# Fitting a nanobody to the helices of a DUF6966 protein

The starting design is a nanobody of 124 residues, and the model cannot place it on its target with any confidence. That target is a DUF6966 domain-containing protein from Gammaproteobacteria, possibly one domain of a longer chain. All structures and binding changes described here come from computational prediction, not from experiment.

Target sequence: MNRYESAVLILEEMATLLDMAGIQGWAESLRRVGSYNESEASVLYNTVLGMYGGSGSLSDIVLYHNGELLKEENNKFDELRSKLYLLCR

Starting nanobody: QVKLEESGGGSVQTGGSLRLTCAASGRPLSDYAVGWFRQAPGKEREFVSGIIRSGRKAGYADSVKGRFTISRDNAKNTVDLQMNSLKPEDTAIYYCAANRELILSDEPEEYDYWGQGTQVTVSS

Predicted starting complex, target first:
């Protein structure tokens, strides 16, 4: 798998975790960015990088369900978030 | 523990089609990302295709893009690989593998559970 394919797969896995936590707006945003085709990969990478940092960014997300912290899901989300950043930078 | 078994291998001529099935028992395959790998004589095991847990996205090796399609059937607890336009270069033992992590990987070392393999032979 190449860089573009890996990024698209990570975006969908992160979106699935966001759905489980009821964070539908972010899940939709990640899936929309993941729909760029391979010829648009530079746009995908730059759009994703713009989601990191700052208050209310992708970096600030913590996963809860019914008020309870989703420990395992947060650990996986943290790993995916880090890998995605490294792929897109 | 999940147990994996491949089926559907066999011999076909160049241009033919085969459908491989990875059947799981012991655990729902929906808990896993699933990959197909292959190993030709004298070569390293290589990634062919994989599908994430949700089934929404799949990855393919460049050599099989447009010819192979991976699909997931959670009701049957299976993952299939439809192989069309087969070439002699596709001759190999095909393995399915499962990864409990959410990340689909093209590295064999990332997979915890493996089937026994099924032979695919494509003649000229």
């Amino acid at each position: 798998m190449n860089r573009y394919e890996s990024a698209v797969l990570i975006l969908e896995e992160m979106a699935t975790l966001l759905d489980m936590a009821g964070i539908q707006g972010w899940a939709e945003s990640l899936r929309r960015v993941g729909s760029y085709n391979e010829s648009e990969a530079s746009v995908l990478y730059n759009t994703v990088l713009g989601m990191y940092g700052g208050s209310g960014s992708l970096s600030d997300i913590v996963l809860y369900h019914n008020g309870e912290l989703l420990k395992e899901e947060n650990n996986k989300f943290d790993e995916l978030r880090s890998k995605l950043y490294l792929l897109c930078r | 523990q999940v147990k994996l078994e491949e089926s559907g291998g066999g011999s076909v001529q160049t241009g033919g089609s085969l459908r491989l099935t990875c059947a799981a028992s012991g655990r729902p395959l929906s808990d896993y990302a699933v990959g197909w790998f292959r190993q030709a004589p004298g070569k390293e095991r290589e990634f062919v295709s994989g599908i994430i847990r949700s089934g929404r996205k799949a990855g393919y090796a460049d050599s099989v893009k447009g010819r192979f399609t991976i699909s997931r059937d959670n009701a049957k607890n299976t993952v299939d690989l439809q192989m069309n336009s087969l070439k002699p270069e596709d001759t190999a033992i095909y393995y399915c593998a499962a990864n409990r992590e959410l990340i689909l990987s093209d590295e064999p070392e990332e997979y915890d559970y493996w089937g026994q393999g099924t032979q695919v032979t494509v003649s000229s």

Residues are numbered sequentially along each chain, without an antibody numbering scheme. Each variant is made from the best design so far, called the parent sequence, and is compared with it.

## The CDR2 and CDR3 loops

Lys57→Asn, in the nanobody's CDR2, underperforms the starting design in silico. It replaces a long, positively charged side chain with a shorter, neutral amide. Neither version settles into a reliable pose, so there are no contacts to explain the difference, and Lys57 stays.

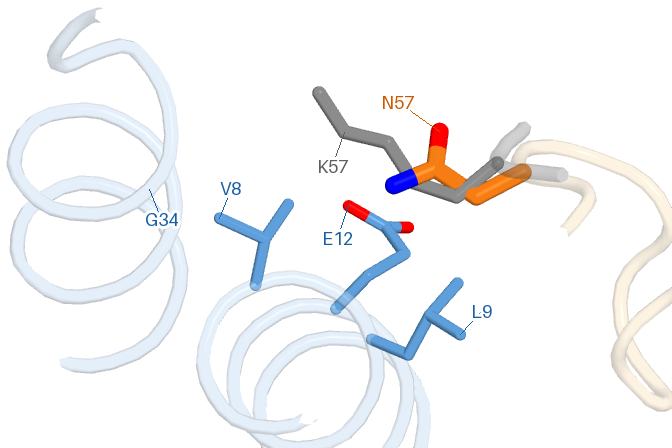
Lys57→Asn near target Val8, Leu9, Glu12 and Gly34, with the old side chain in gray, the new one in orange and the target's residues in blue. The close-ups each come from a single predicted structure, whose polar contacts are dashed; only those that persist from model to model count as bonds in the text.

With Glu101→Ser, in CDR3, computed binding is essentially unchanged. The model does now show a hydrogen bond from the nanobody's Ser101 to target Lys76, where before it had no dependable placement. A plausible contact is not enough to improve the prediction, and the starting design remains the parent sequence.

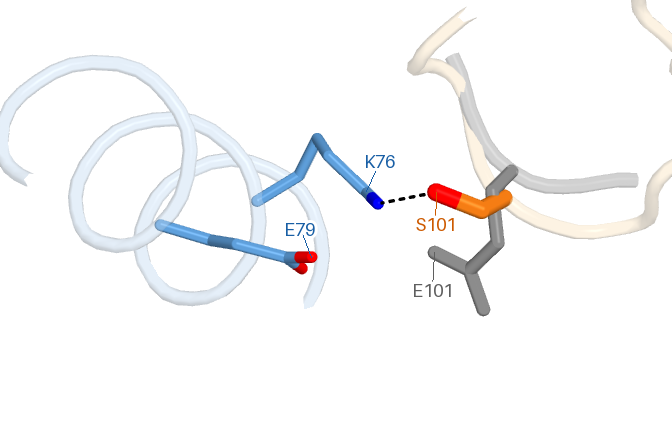
Glu101→Ser beside target Lys76 and Glu79.

The pair Glu101→Ser/Leu102→Gly makes a better predicted binder. The nanobody now has a defined pose, in which its Ser101 grazes target Lys76 and its Gly102 grazes target Glu13. Since the serine alone made little difference, the gain points to the glycine, at least with Ser101 beside it. Glycine has no side chain to offer the target, so it may help by removing an obstruction or letting the loop bend more freely. Both mutations are carried forward.

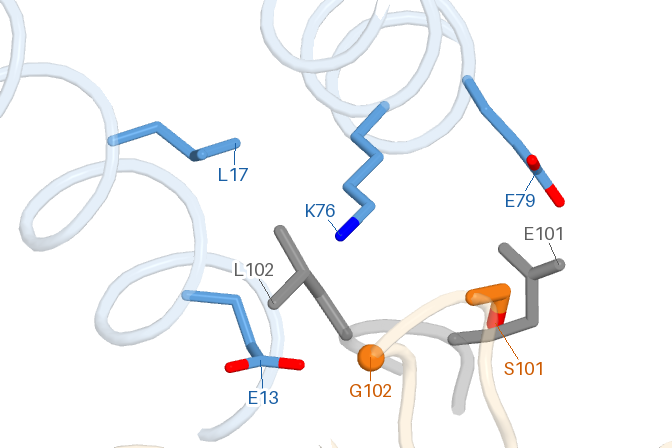
Leu102→Gly and Glu101→Ser with target Glu13, Leu17, Lys76 and Glu79.

## Facing the helix around target Glu12

Ile52→Arg, in CDR2, sends computed binding sharply down. In the parent sequence, the nanobody's Ile52 rests against target Leu9, Glu12 and Glu13, which lie together on one face of a helix. Arginine might seem a natural partner for the glutamates, yet the model can no longer place the nanobody reliably. The likely problem is too little room for such a long side chain, whatever its charge.

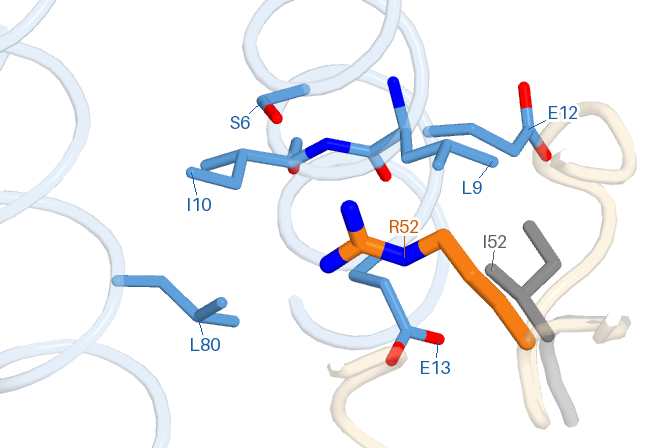
Ile52→Arg, laid onto the parent sequence's pose, among target Ser6, Leu9, Ile10, Glu12, Glu13 and Leu80.

Ser54→His/Gly102→Val is a poorer predicted binder. In the parent sequence, the nanobody's Ser54 lightly brushes target Glu12 and Thr16, while its Gly102 just reaches target Glu13. With both enlarged, the pose becomes uncertain. Crowding at either position could be responsible, and this variant cannot tell them apart.

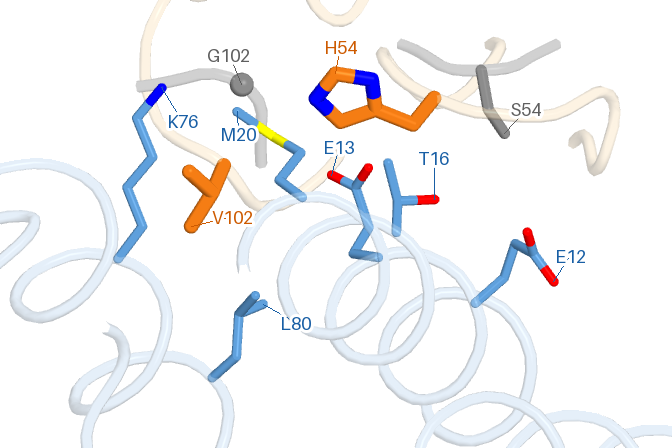
Gly102→Val and Ser54→His, laid onto the parent sequence's pose, with target Glu12, Glu13, Thr16, Met20, Lys76 and Leu80.

Computed binding goes down with Ala58→Trp. The nanobody's Ala58, in CDR2, makes only a glancing contact with target Leu9, and a larger hydrophobic group could in principle cover more of that leucine. With tryptophan, however, the model loses confidence in the pose, which suggests that the gap cannot take a large, rigid ring. Alanine is kept.

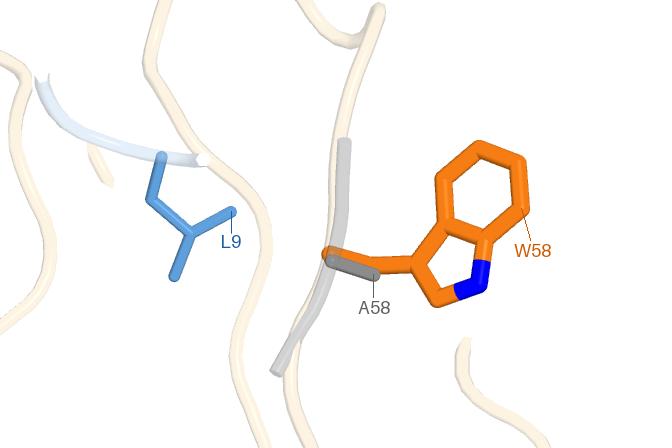
Ala58→Trp next to target Leu9.

Ile52→Thr outperforms the parent sequence in silico by a wide margin. Where the isoleucine lay against target Leu9, Glu12 and Glu13, the threonine leans only on Glu12, but its CDR2 neighbors gain contacts. The nanobody's Arg53 forms a salt bridge with target Glu13, its Ser54 hydrogen-bonds to target Glu12, and its Arg56 lies against target Arg31. In CDR3, meanwhile, Ile103 loses contact with target Glu79, and Leu104 with target Met1.

Threonine keeps isoleucine's branched shape but is smaller and more polar. It probably lets CDR2 settle against the acidic helix so that neighboring side chains can reach their partners. Thr52 joins the parent sequence.

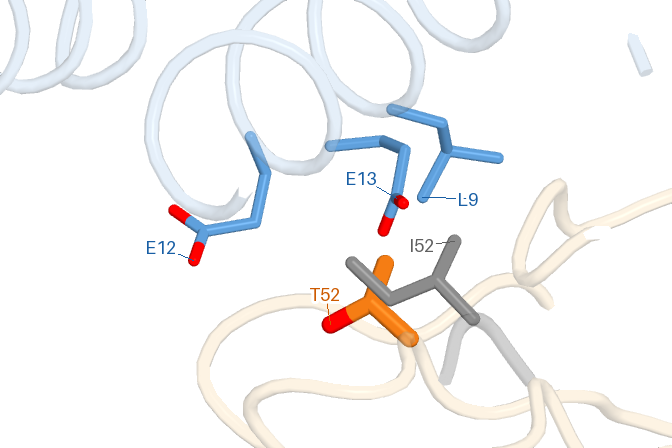
Ile52→Thr facing target Leu9, Glu12 and Glu13.

Arg56→His underperforms in silico. The nanobody's Arg56 lies against target Glu12 and Arg31, forming a salt bridge with the glutamate while sitting close to the other arginine's positive charge. Histidine avoids that repulsion and still touches and hydrogen-bonds to Glu12, but it loses the salt bridge and the contact with Arg31. Arginine's reach and charge appear to be worth more than the repulsion costs.

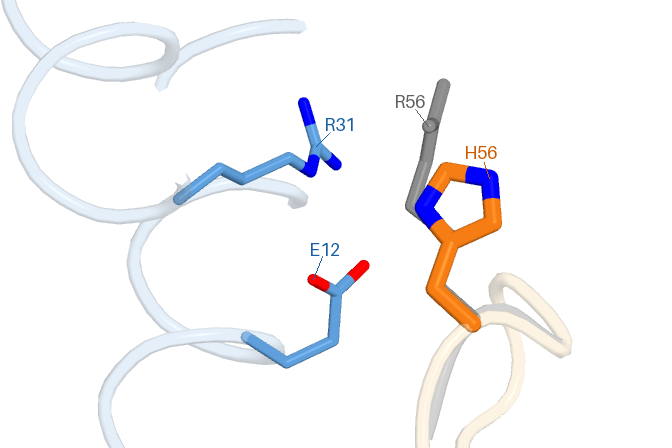
Arg56→His with target Glu12 and Arg31.

## The target's N-terminus and the helices beside it

Ser54→Tyr/Asp106→Phe is a much poorer predicted binder. The nanobody's Ser54 had been nestled against target Glu12 with a hydrogen bond. Its Asp106, in CDR3, had rested on target Met1 and hydrogen-bonded to that residue's backbone. With aromatic rings at both positions, no trustworthy pose remains. Phenylalanine cannot make aspartate's side-chain hydrogen bond, and tyrosine would hold its hydroxyl much farther out than serine does, so either mutation could be at fault.

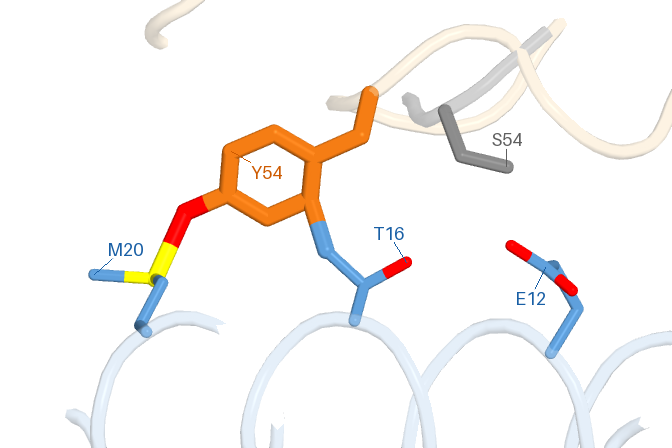
The Ser54→Tyr mutation of this pair, near target Glu12, Thr16 and Met20.

With Ser101→Trp, computed binding falls steeply. The nanobody's Ser101 makes a backbone hydrogen bond to target Lys76, whereas the tryptophan lies against target Glu72 and Lys76 without that bond. The ring covers more surface, but that surface is charged, and making room for it may pull CDR3 out of position. Serine stays.

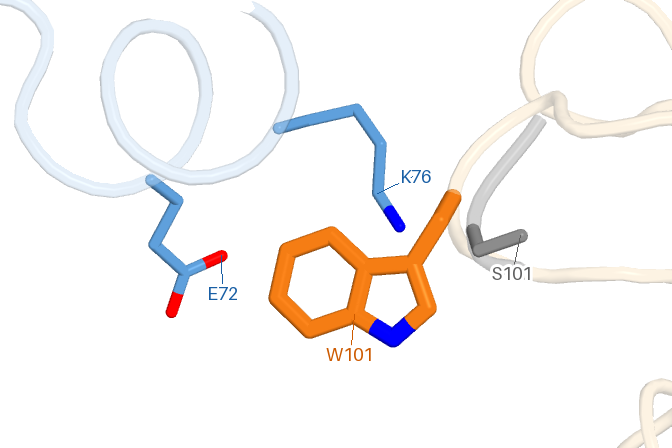
Ser101→Trp against target Glu72 and Lys76.

Thr52→His/Ala58→Met heavily underperforms in silico. The nanobody's His52 keeps threonine's contact with target Glu12 and adds contact with target Glu13, hydrogen-bonding to both its side chain and its backbone. Met58, like the alanine before it, only skims target Leu9. These contacts look favorable and do not explain the loss. A crowded position 52 would fit the earlier arginine result, but the methionine may also contribute.

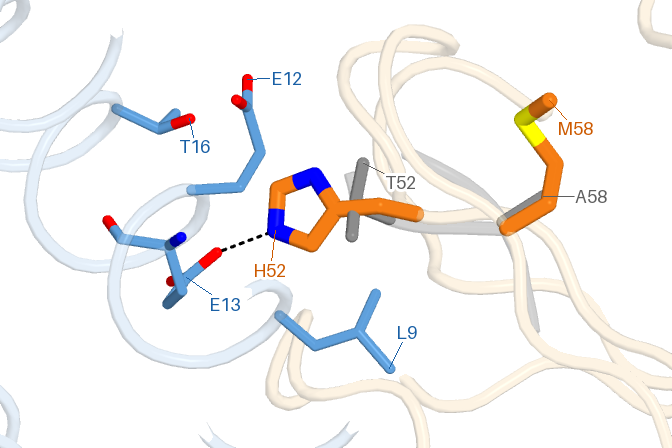
Thr52→His and Ala58→Met along target Leu9, Glu12, Glu13 and Thr16.

Computed binding goes up with Leu104→Val. The nanobody's Leu104 touches target Leu9, while the shorter valine touches both Leu9 and Met1. In the nanobody's framework, Tyr60 also gains a backbone hydrogen bond to target Glu5. Valine keeps the hydrophobic character that suits methionine and leucine, and its compact shape may let the two proteins sit more snugly. Val104 becomes part of the parent sequence.

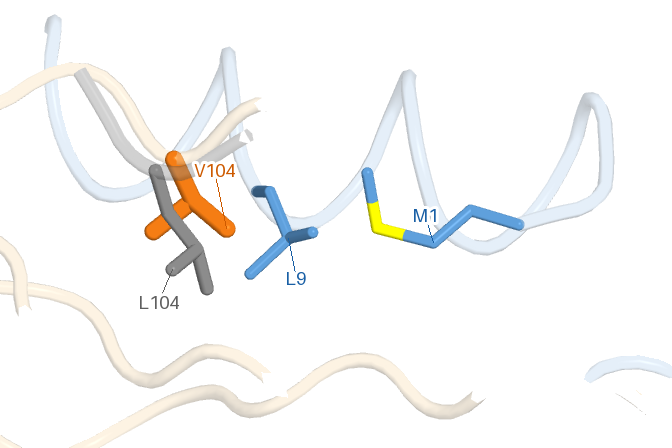
Leu104→Val beside target Met1 and Leu9.

Ser54→Gly/Ile103→Val makes a poorer predicted binder. Without a side chain, the nanobody's position 54 loses its hydrogen bond to target Glu12 and has no consistent contact left. Its Val103 keeps the contact that isoleucine made with target Leu80 and also reaches target Glu13. The missing hydrogen bond is the more visible cost, although neither mutation is tested alone.

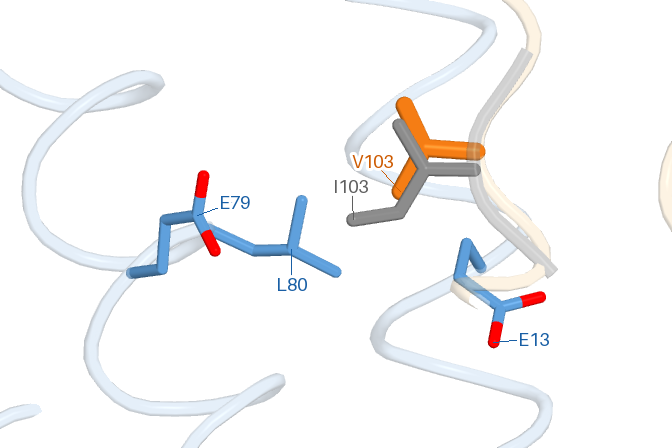
The Ile103→Val mutation of this pair, with target Glu13, Glu79 and Leu80.

Ser101→Tyr brings a large drop in computed binding. In the current parent sequence, the nanobody's Ser101 only brushes target Glu13 and Lys76, whereas tyrosine presses against target Lys76 and Glu79.

The effects reach CDR2. The nanobody's Thr52 gains contact with target Glu13, and its Arg53 makes a backbone hydrogen bond to the same residue. But Arg53 leaves target Thr16, Arg56 leaves target Arg31, and Lys57 loses its hydrogen bond to the backbone of target Gly34. Together with the tryptophan result, this suggests that a bulky ring at position 101 disturbs how the nanobody sits.

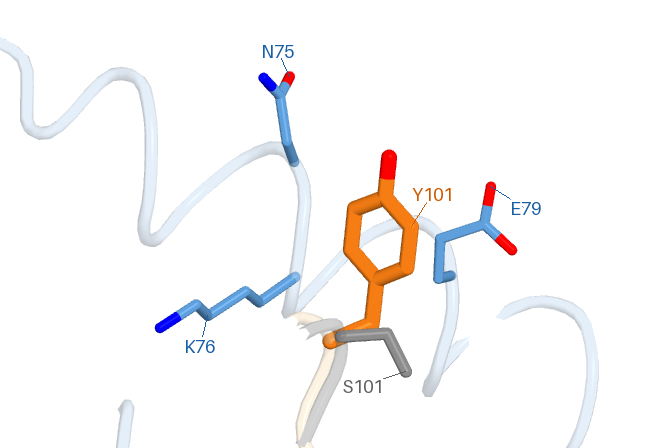
Ser101→Tyr with target Asn75, Lys76 and Glu79, the parent sequence laid onto the variant's pose.

## CDR2 beside target Arg31 and Gly34

Arg56→Asp/Ala58→Tyr performs far below the parent sequence in silico. The nanobody's Arg56 lies against target Glu12 and Arg31, close to the latter's like charge. Aspartate gives up both contacts and puts a negative charge near Glu12, exchanging one repulsion for another. Tyr58 merely grazes target Glu5 and Leu9, as alanine did, and the nanobody's Ser54 gains some contact with target Glu12. The charge reversal is a plausible cause of the loss, but the tyrosine may share the responsibility.

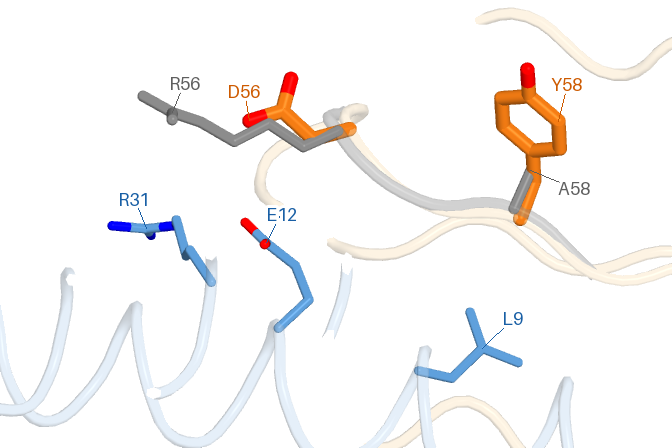
Arg56→Asp and Ala58→Tyr with target Leu9, Glu12 and Arg31.

Lys57→Asn, now made in a parent sequence with a defined pose, lowers computed binding. The nanobody's Lys57 runs along target Val8 and Glu12 and hydrogen-bonds to the backbone of target Gly34. Asparagine still touches Val8 and Glu12 but loses the hydrogen bond, probably because it is too short. The mutation underperforms in both backgrounds, and lysine is retained.

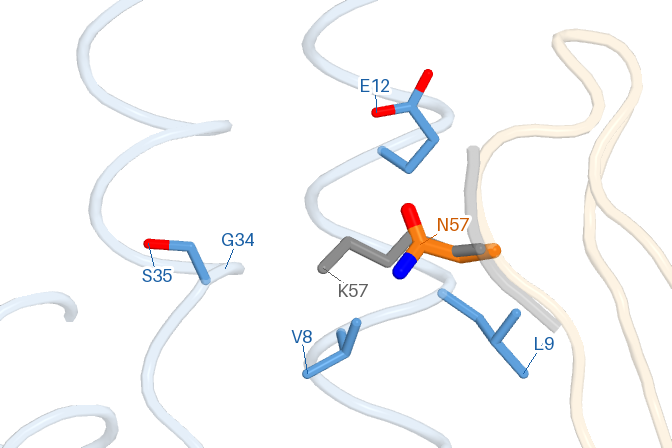
Lys57→Asn with target Val8, Leu9, Glu12, Gly34 and Ser35.

## What this surface asks of a binder

The best design carries Ile52→Thr/Glu101→Ser/Leu102→Gly/Leu104→Val. It is a far better predicted binder than the starting nanobody, and the model is confident in its interface.

Final nanobody: QVKLEESGGGSVQTGGSLRLTCAASGRPLSDYAVGWFRQAPGKEREFVSGITRSGRKAGYADSVKGRFTISRDNAKNTVDLQMNSLKPEDTAIYYCAANRSGIVSDEPEEYDYWGQGTQVTVSS

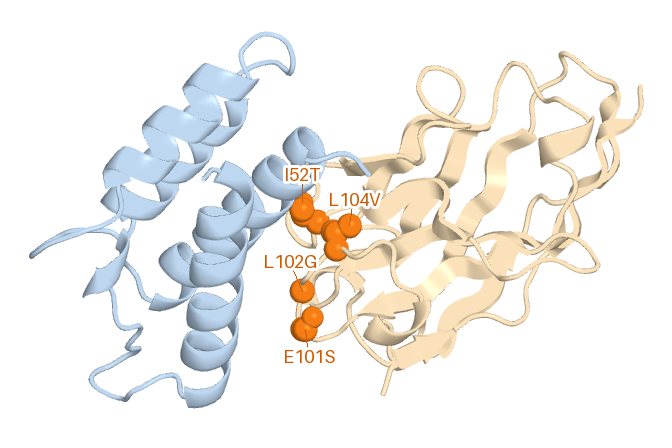
The final complex, with the target in pale blue, the nanobody in pale orange and the side chains that differ from the start as orange spheres.

Against the target's acidic helix, the predictions favor a CDR2 that combines small polar side chains with long, positively charged ones. The nanobody's Thr52 fits against target Leu9 and Glu12, and its Ser54 hydrogen-bonds to Glu12. Of the long side chains, Arg53 pairs with target Glu13 and touches Thr16, Arg56 spans target Glu12 and Arg31, and Lys57 reaches the backbone of target Gly34.

In CDR3, the modelled interface uses branched hydrophobic residues, with Ile103 on target Leu80 and Val104 on target Met1 and Leu9. The nanobody's Asp106 adds a hydrogen bond to the Met1 backbone, while Ser101 and Gly102 keep the preceding stretch of loop free of bulk. The framework takes part too: Phe47 touches target Met1, and target Glu5 hydrogen-bonds to the Tyr60 backbone and forms a salt bridge with Lys65. The nanobody's Asp62 sits near that same glutamate, a possible repulsion that remains untested.

The predictions argue against arginine at nanobody position 52, tryptophan at 58 and large aromatic rings at 101, and against replacing Arg56 or Lys57 with shorter side chains. Replacing Ser54 also fares poorly, though it is only tried alongside other mutations. Above all, they favor leaving room where the loops meet the target: every retained mutation makes a side chain smaller, apparently helping the residues around it reach their partners.